# Minibinder design against a Pentapetalae glutaredoxin domain-containing protein

Target sequence: MDLITSMVAERPVVIFSKSTCCLSHSMTTLIRSFGANPTIYELDEMTNGQPIESALLQMGCQPSVPAVFIGQKFIGGSKRVMSLHLRNELVPLLINARAIWI

Starting minibinder: AEIREFIRILRDFMEPVVSRGGTFEIEELNDDDYDVYFEAGGKSFRTNFNSDNYRESFEEALDEILELAP

Here is the predicted structure of the unmutated complex.
Amino acid sequence: MDLITSMVAERPVVIFSKSTCCLSHSMTTLIRSFGANPTIYELDEMTNGQPIESALLQMGCQPSVPAVFIGQKFIGGSKRVMSLHLRNELVPLLINARAIWI
Amino acid sequence: AEIREFIRILRDFMEPVVSRGGTFEIEELNDDDYDVYFEAGGKSFRTNFNSDNYRESFEEALDEILELAP
């Protein structure tokens, strides 16, 4: 069953988060700072949050949140996204996914 | 300028973590050299970032910081 795929479909940026996770909120703020408008799924506030979290763990996202998808592709957690940003690769991904326009 | 931008991004990234009861401090030694200190849960981590090494050492330092964060 392709739950994650359906949740990121037709959405340029998706962030899976928990309302209690400070790193998830840091990631949301970073992405928004470039002018993007990410779709946020707060798993701890969703009735089906546990299956979604299990799917993220099976994909290798550990810890399960934050999990960032850009252009329907799994990018990674806070460490990976920060690495991309520091190498000047994050904004080009956002542009290519039409999450922002320059 | 590039390491200074890195330090600013790191400080902003850590702000929500610090609000949860940790300490995160950055000392500028010069334009190209920064000491970074993080403490949480009775344990501490100290490292240095400079213009030559910060991209290579960032992921290892982040691993240590995330292990200490509550």

Nothing here was measured: all structures and all effects on binding are a model's predictions.

## Phe13Arg/Val17Ile/Leu62Met

The first trial, Phe13Arg/Val17Ile in the binder's first helix with Leu62Met in its second, is predicted to be harmful. Neither this variant nor the start docks convincingly, so contacts cannot explain the difference. The start remains the working design.

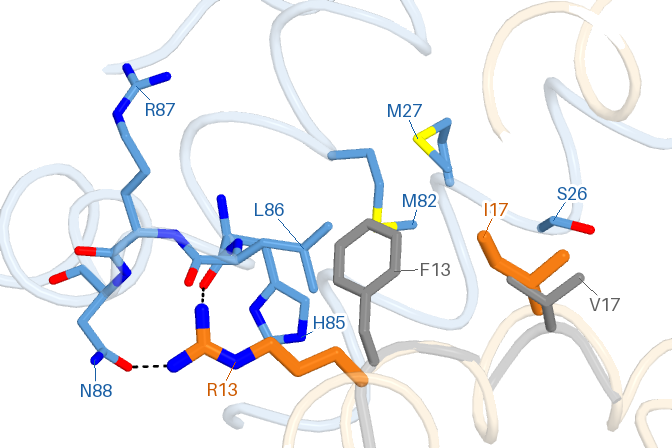
Phe13Arg/Val17Ile near target Ser26, Met82 and His85, with the old binder laid onto the new pose; old side chains are gray, new ones orange and target residues blue. The close-ups each come from a single predicted structure, whose polar contacts are dashed; the discussion ignores those that don't recur across predictions.

## Phe6Lys/Thr47Val/Glu59Asp

Phe6Lys/Thr47Val/Glu59Asp is predicted to be beneficial and becomes the working design. A credible binding mode appears. In the first helix, Lys6 lies against target Leu86 and hydrogen-bonds to its backbone; in the second, Asp59 meets target Lys79. Val47, on the third strand, makes no lasting target contact. Lysine's long stem and polar tip may suit its spot, but no mutation can be credited separately.

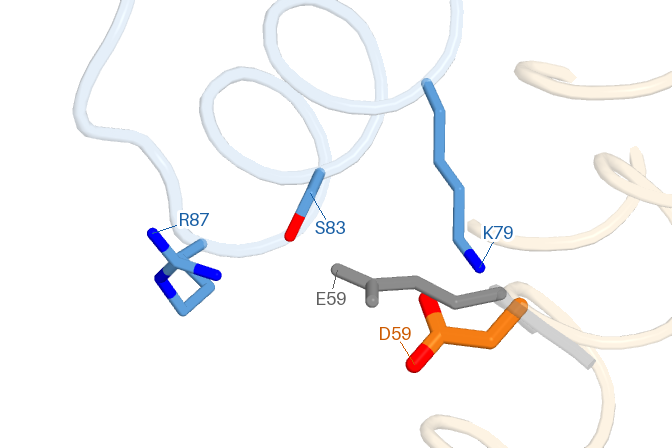
Glu59Asp with target Lys79, Ser83 and Arg87.

## Leu62Ser/Leu66Lys

Leu62Ser/Leu66Lys, both in the second helix, is predicted to be strongly deleterious. Leu62 rested on target Lys79 and Met82, while Leu66 grazed target Leu23, Ser78 and Lys79; the variant has no reliable pose. Serine probably gives up hydrophobic packing, and the new lysine may repel the target's Lys79.

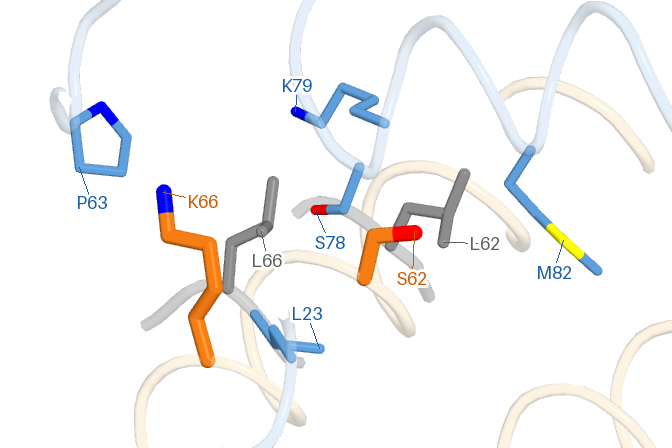
Leu62Ser/Leu66Lys with target Leu23, Ser78, Lys79 and Met82.

## Asp59Asn

Removing a charge with Asp59Asn is predicted to be neutral, and the working design keeps Asp59. Asparagine only brushes target Lys79, while binder Arg55 gains contact with target Leu86. The charge appears dispensable in this background.

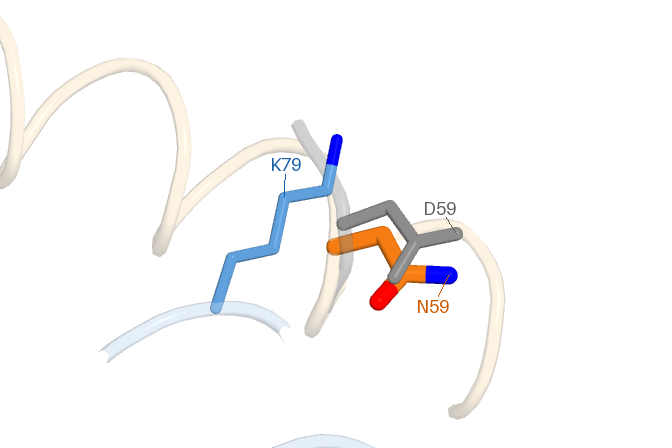
Asp59Asn beside target Lys79.

## Phe13Leu/Phe58Val/Leu66Glu

Together, Phe13Leu/Phe58Val/Leu66Glu are predicted to be harmful, and the docking becomes uncertain. Phe13 had nestled among target Leu23, Ser26, Ser78 and Met82, its backbone hydrogen-bonded to Ser26. Phe58, in the second helix, covered target Met82 and Leu86. Shrinking both rings may leave this patch underfilled, though Glu66's share is unresolved.

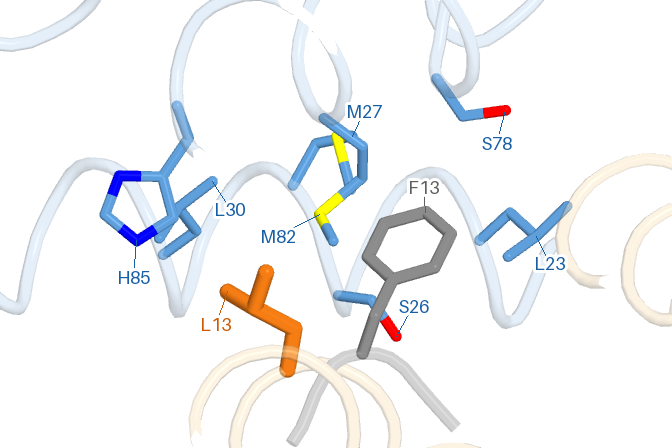
Phe13Leu among target Leu23, Ser26, Met27, Ser78 and Met82.

## Ala69Val

Ala69Val, in the binder's terminal loop, is predicted to be harmless but brings no gain, so alanine stays. Both residues lean on target Leu23, suggesting that a small nonpolar side chain is enough.

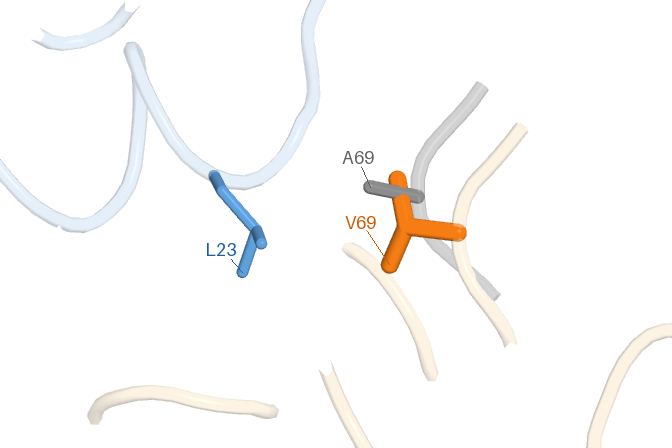
Ala69Val against target Leu23.

## Asp59Tyr

The bulkier Asp59Tyr is predicted to be neutral and is not kept. Tyrosine leaves target Lys79 to lie against target Ser83 and Leu86, hydrogen-bonding to the serine. Position 59 seems tolerant, with one set of contacts substituting for another.

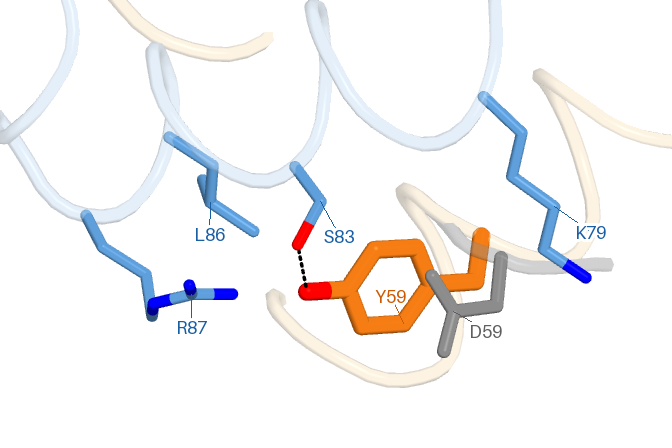
Asp59Tyr with target Lys79, Ser83, Leu86 and Arg87.

## Ile9Phe/Glu15Arg/Pro70Ala

The combination Ile9Phe/Glu15Arg/Pro70Ala is predicted to be deleterious, leaving no dependable pose. In the first helix, Ile9 sat against target His85 and Glu15 had no persistent partner; the terminal Pro70 skimmed target Thr20, Cys21 and Cys22. Phenylalanine may be too large beside the histidine, but the other mutations could also contribute.

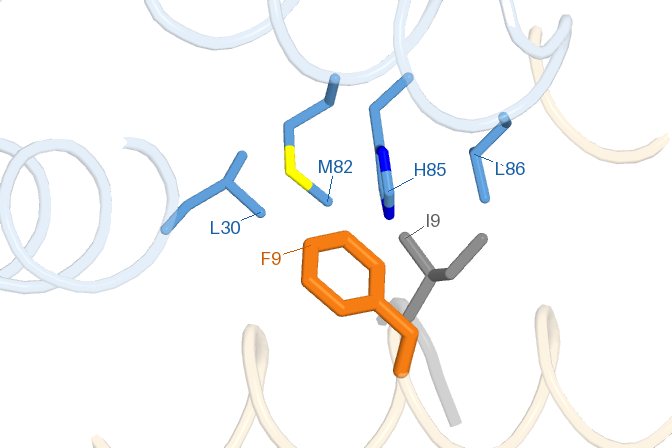
Ile9Phe near target Leu30, Met82, His85 and Leu86.

## Phe58Glu/Leu66Glu

Adding acids with Phe58Glu/Leu66Glu is predicted to be helpful, and both enter the working design. Glu58 keeps the old contact with target Leu86 but loses target Met82. Where Leu66 was marginal, Glu66 settles against target Leu23 and Lys79 and hydrogen-bonds to the latter's backbone. Binder Asp59 now forms a salt bridge with that lysine, Ile9 reaches target Leu86, and Leu62 reaches target Ser83.

Glutamate plausibly suits this spot by offering both a packing stem and a hydrogen-bond acceptor, although neither mutation is tested alone. Since Leu66Glu also accompanied Phe13Leu/Phe58Val, that earlier setback more likely came from those partners.

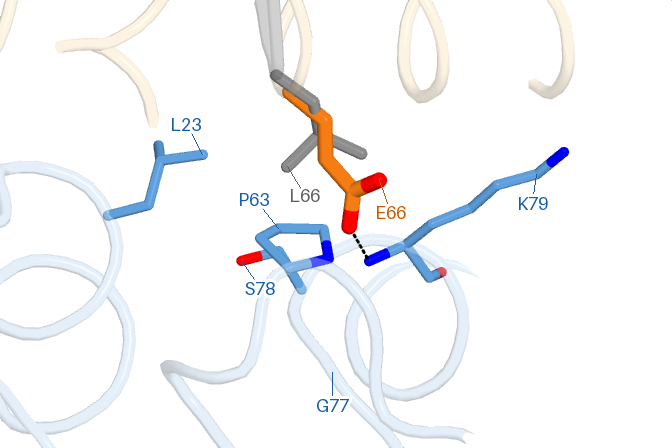
Leu66Glu with target Leu23, Gly77, Ser78 and Lys79.

## Lys6His/Ile9Lys/Ile65Glu

Lys6His/Ile9Lys/Ile65Glu is predicted to be severely harmful, and no clear binding mode survives. Histidine may not reach the backbone of target Leu86 as Lys6 did. Lys9 puts a charge where isoleucine met target His85 and Leu86, and Glu65 replaces a second-helix isoleucine that only grazed target Leu23. Any of these could be responsible.

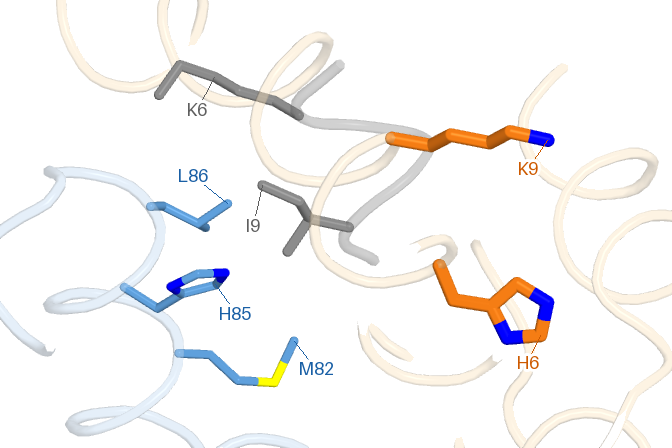
Lys6His/Ile9Lys near target Met82, His85 and Leu86.

## Ile65Lys

On its own, Ile65Lys is predicted to be highly deleterious, and the pose becomes unreliable. Losing a glancing contact with target Leu23 hardly explains this. Both charged replacements tried here accompany large losses, so Ile65 may support the binder's own hydrophobic core.

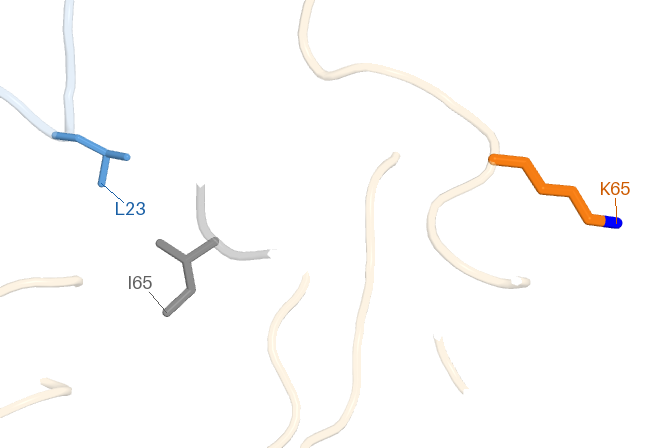
Ile65Lys near target Leu23, with the variant laid onto the earlier design's pose.

## Phe13Leu/Leu62Phe/Pro70Asp

The trial of Phe13Leu/Leu62Phe/Pro70Asp is predicted to be very harmful, with no trustworthy docking. Phe13's contacts had extended to target Met27, Leu62 spanned target Lys79, Met82, Ser83 and Leu86, and Pro70 lay on target Cys22. Exchanging the ring and the leucine evidently does not compensate, perhaps because each site needs its own shape, although Asp70 confounds that reading.

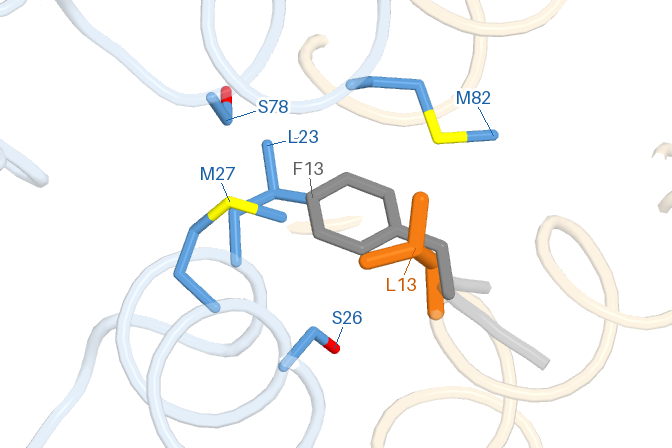
Phe13Leu with target Leu23, Ser26, Met27, Ser78 and Met82.

## Ile9Ala

Trimming a side chain with Ile9Ala is predicted to be beneficial, and it joins the working design. Isoleucine pressed on target His85 and Leu86, whereas alanine only lightly touches these and target Met82. Binder Leu62 also loses target Ser83. Lighter contact does not itself explain the gain; relief of crowding or alanine's preference for helices might, and crowding would fit the setbacks involving Phe9 and Lys9.

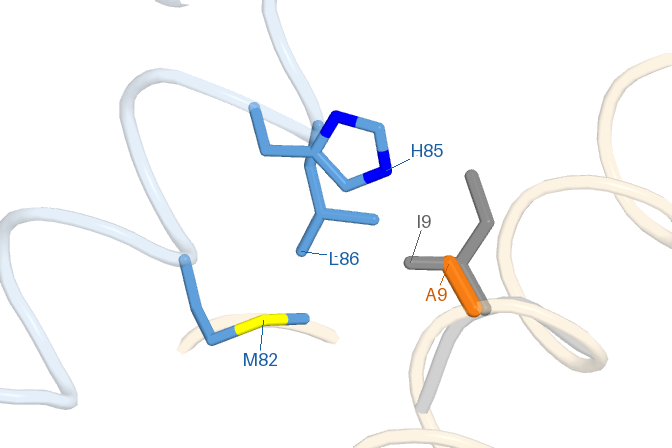
Ile9Ala beside target Met82, His85 and Leu86.

## Asp12Leu/Phe13Trp

Asp12Leu/Phe13Trp is predicted to be strongly deleterious, and the binder no longer docks with confidence. Asp12 had only brushed target Ser26, while Phe13 was well surrounded. Tryptophan may overfill the space between target Leu23 and Met82, though the loss of Asp12 could matter too.

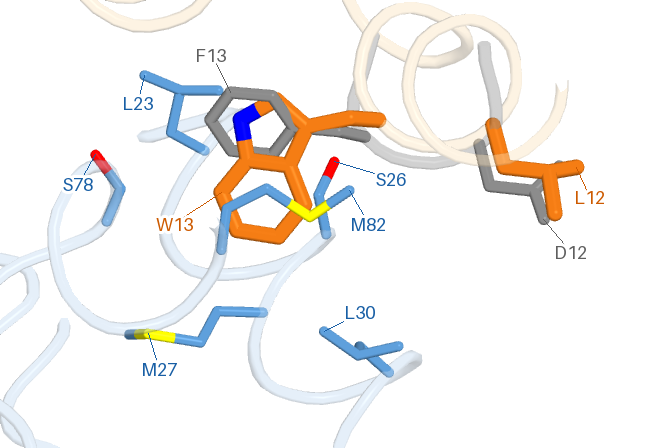
Asp12Leu/Phe13Trp with target Leu23, Ser26, Met27, Leu30 and Met82.

## Phe13Tyr/Glu66Asp

Though chemically conservative, Phe13Tyr/Glu66Asp is predicted to be very harmful. Tyr13 keeps the ring's contacts and adds a hydrogen bond to target Ser78. The shorter Asp66 loses Glu66's hydrogen bonds to that serine and the backbone of target Lys79, and now scarcely meets the surface. Binder Leu62 regains target Ser83, but Asp59 loses its salt bridge and Pro70 leaves target Cys22. Glutamate's reach probably matters, although a cost from tyrosine's hydroxyl cannot be excluded.

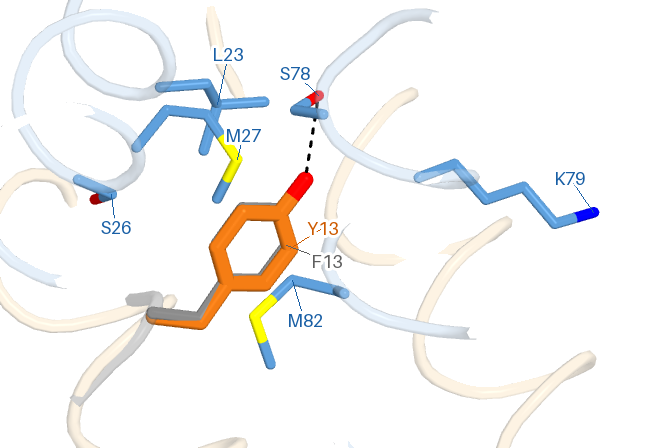
Phe13Tyr among target Leu23, Ser26, Met27, Ser78, Lys79 and Met82.

## Arg20Phe

In the first helix, Arg20Phe is predicted to be highly deleterious. Phenylalanine lies on target Cys22 just as arginine did, and binder Leu62 picks up target Ser83, so the contacts leave the loss unexplained. Arginine's charge or flexibility may be what counts.

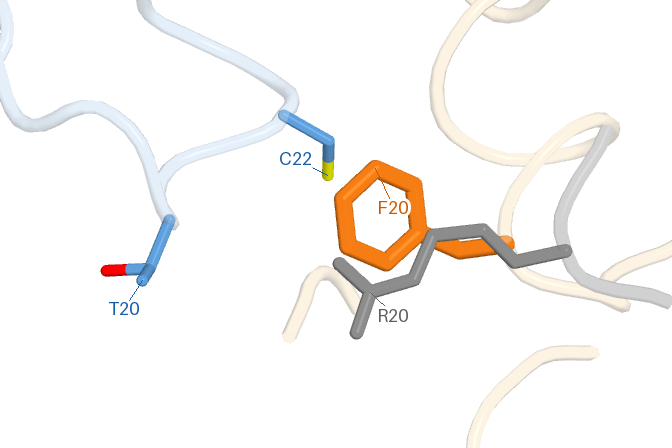
Arg20Phe near target Thr20 and Cys22.

## Pro16Leu

Pro16Leu is predicted to be severely harmful. Pro16 rested on target Cys22, and with leucine the pose is uncertain. Proline may shape the first helix to fit the target, or leucine may simply be too bulky.

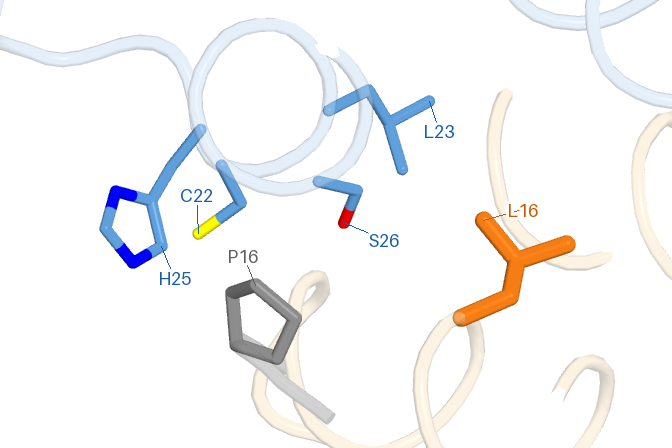
Pro16Leu near target Cys22, Leu23, His25 and Ser26, with the variant laid onto the earlier design's pose.

## What the predictions favor

The best design carries Phe6Lys/Ile9Ala/Thr47Val/Phe58Glu/Glu59Asp/Leu66Glu. It is predicted to be far better than the start, with a confidently modelled interface.

Final minibinder: AEIREKIRALRDFMEPVVSRGGTFEIEELNDDDYDVYFEAGGKSFRVNFNSDNYRESEDEALDEIEELAP

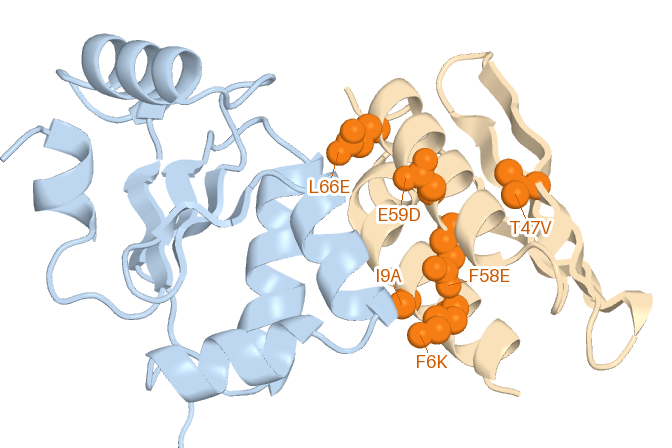
The final complex, with the target pale blue, the binder pale orange and side chains that differ from the start as orange spheres.

The predictions favor a hydrophobic center, with binder Phe13 among target Leu23, Ser26, Met27, Ser78 and Met82, and binder Leu62 on target Lys79 and Met82. Every variant replacing either fares worse, though always alongside other mutations.

Around target Lys79 they favor acids. Binder Glu66 reaches its backbone and target Ser78, while binder Asp59 and Asp63 form salt bridges to it. Position 59 tolerated asparagine and tyrosine before Glu66 arrived, and position 63 was never varied.

At one edge, target Leu86 takes the long polar side chains of binder Lys6 and Glu58, with a small residue preferred at binder position 9. At the other, binder Pro16, Arg20 and Pro70 cover target Cys22, and alanine or valine at binder position 69 suits target Leu23.

The clearest mutations to avoid, each tested alone, are Ile65Lys, Arg20Phe and Pro16Leu. Combined trials also argue against bulk at binder position 9, and against a shorter acid or a positive charge at binder position 66.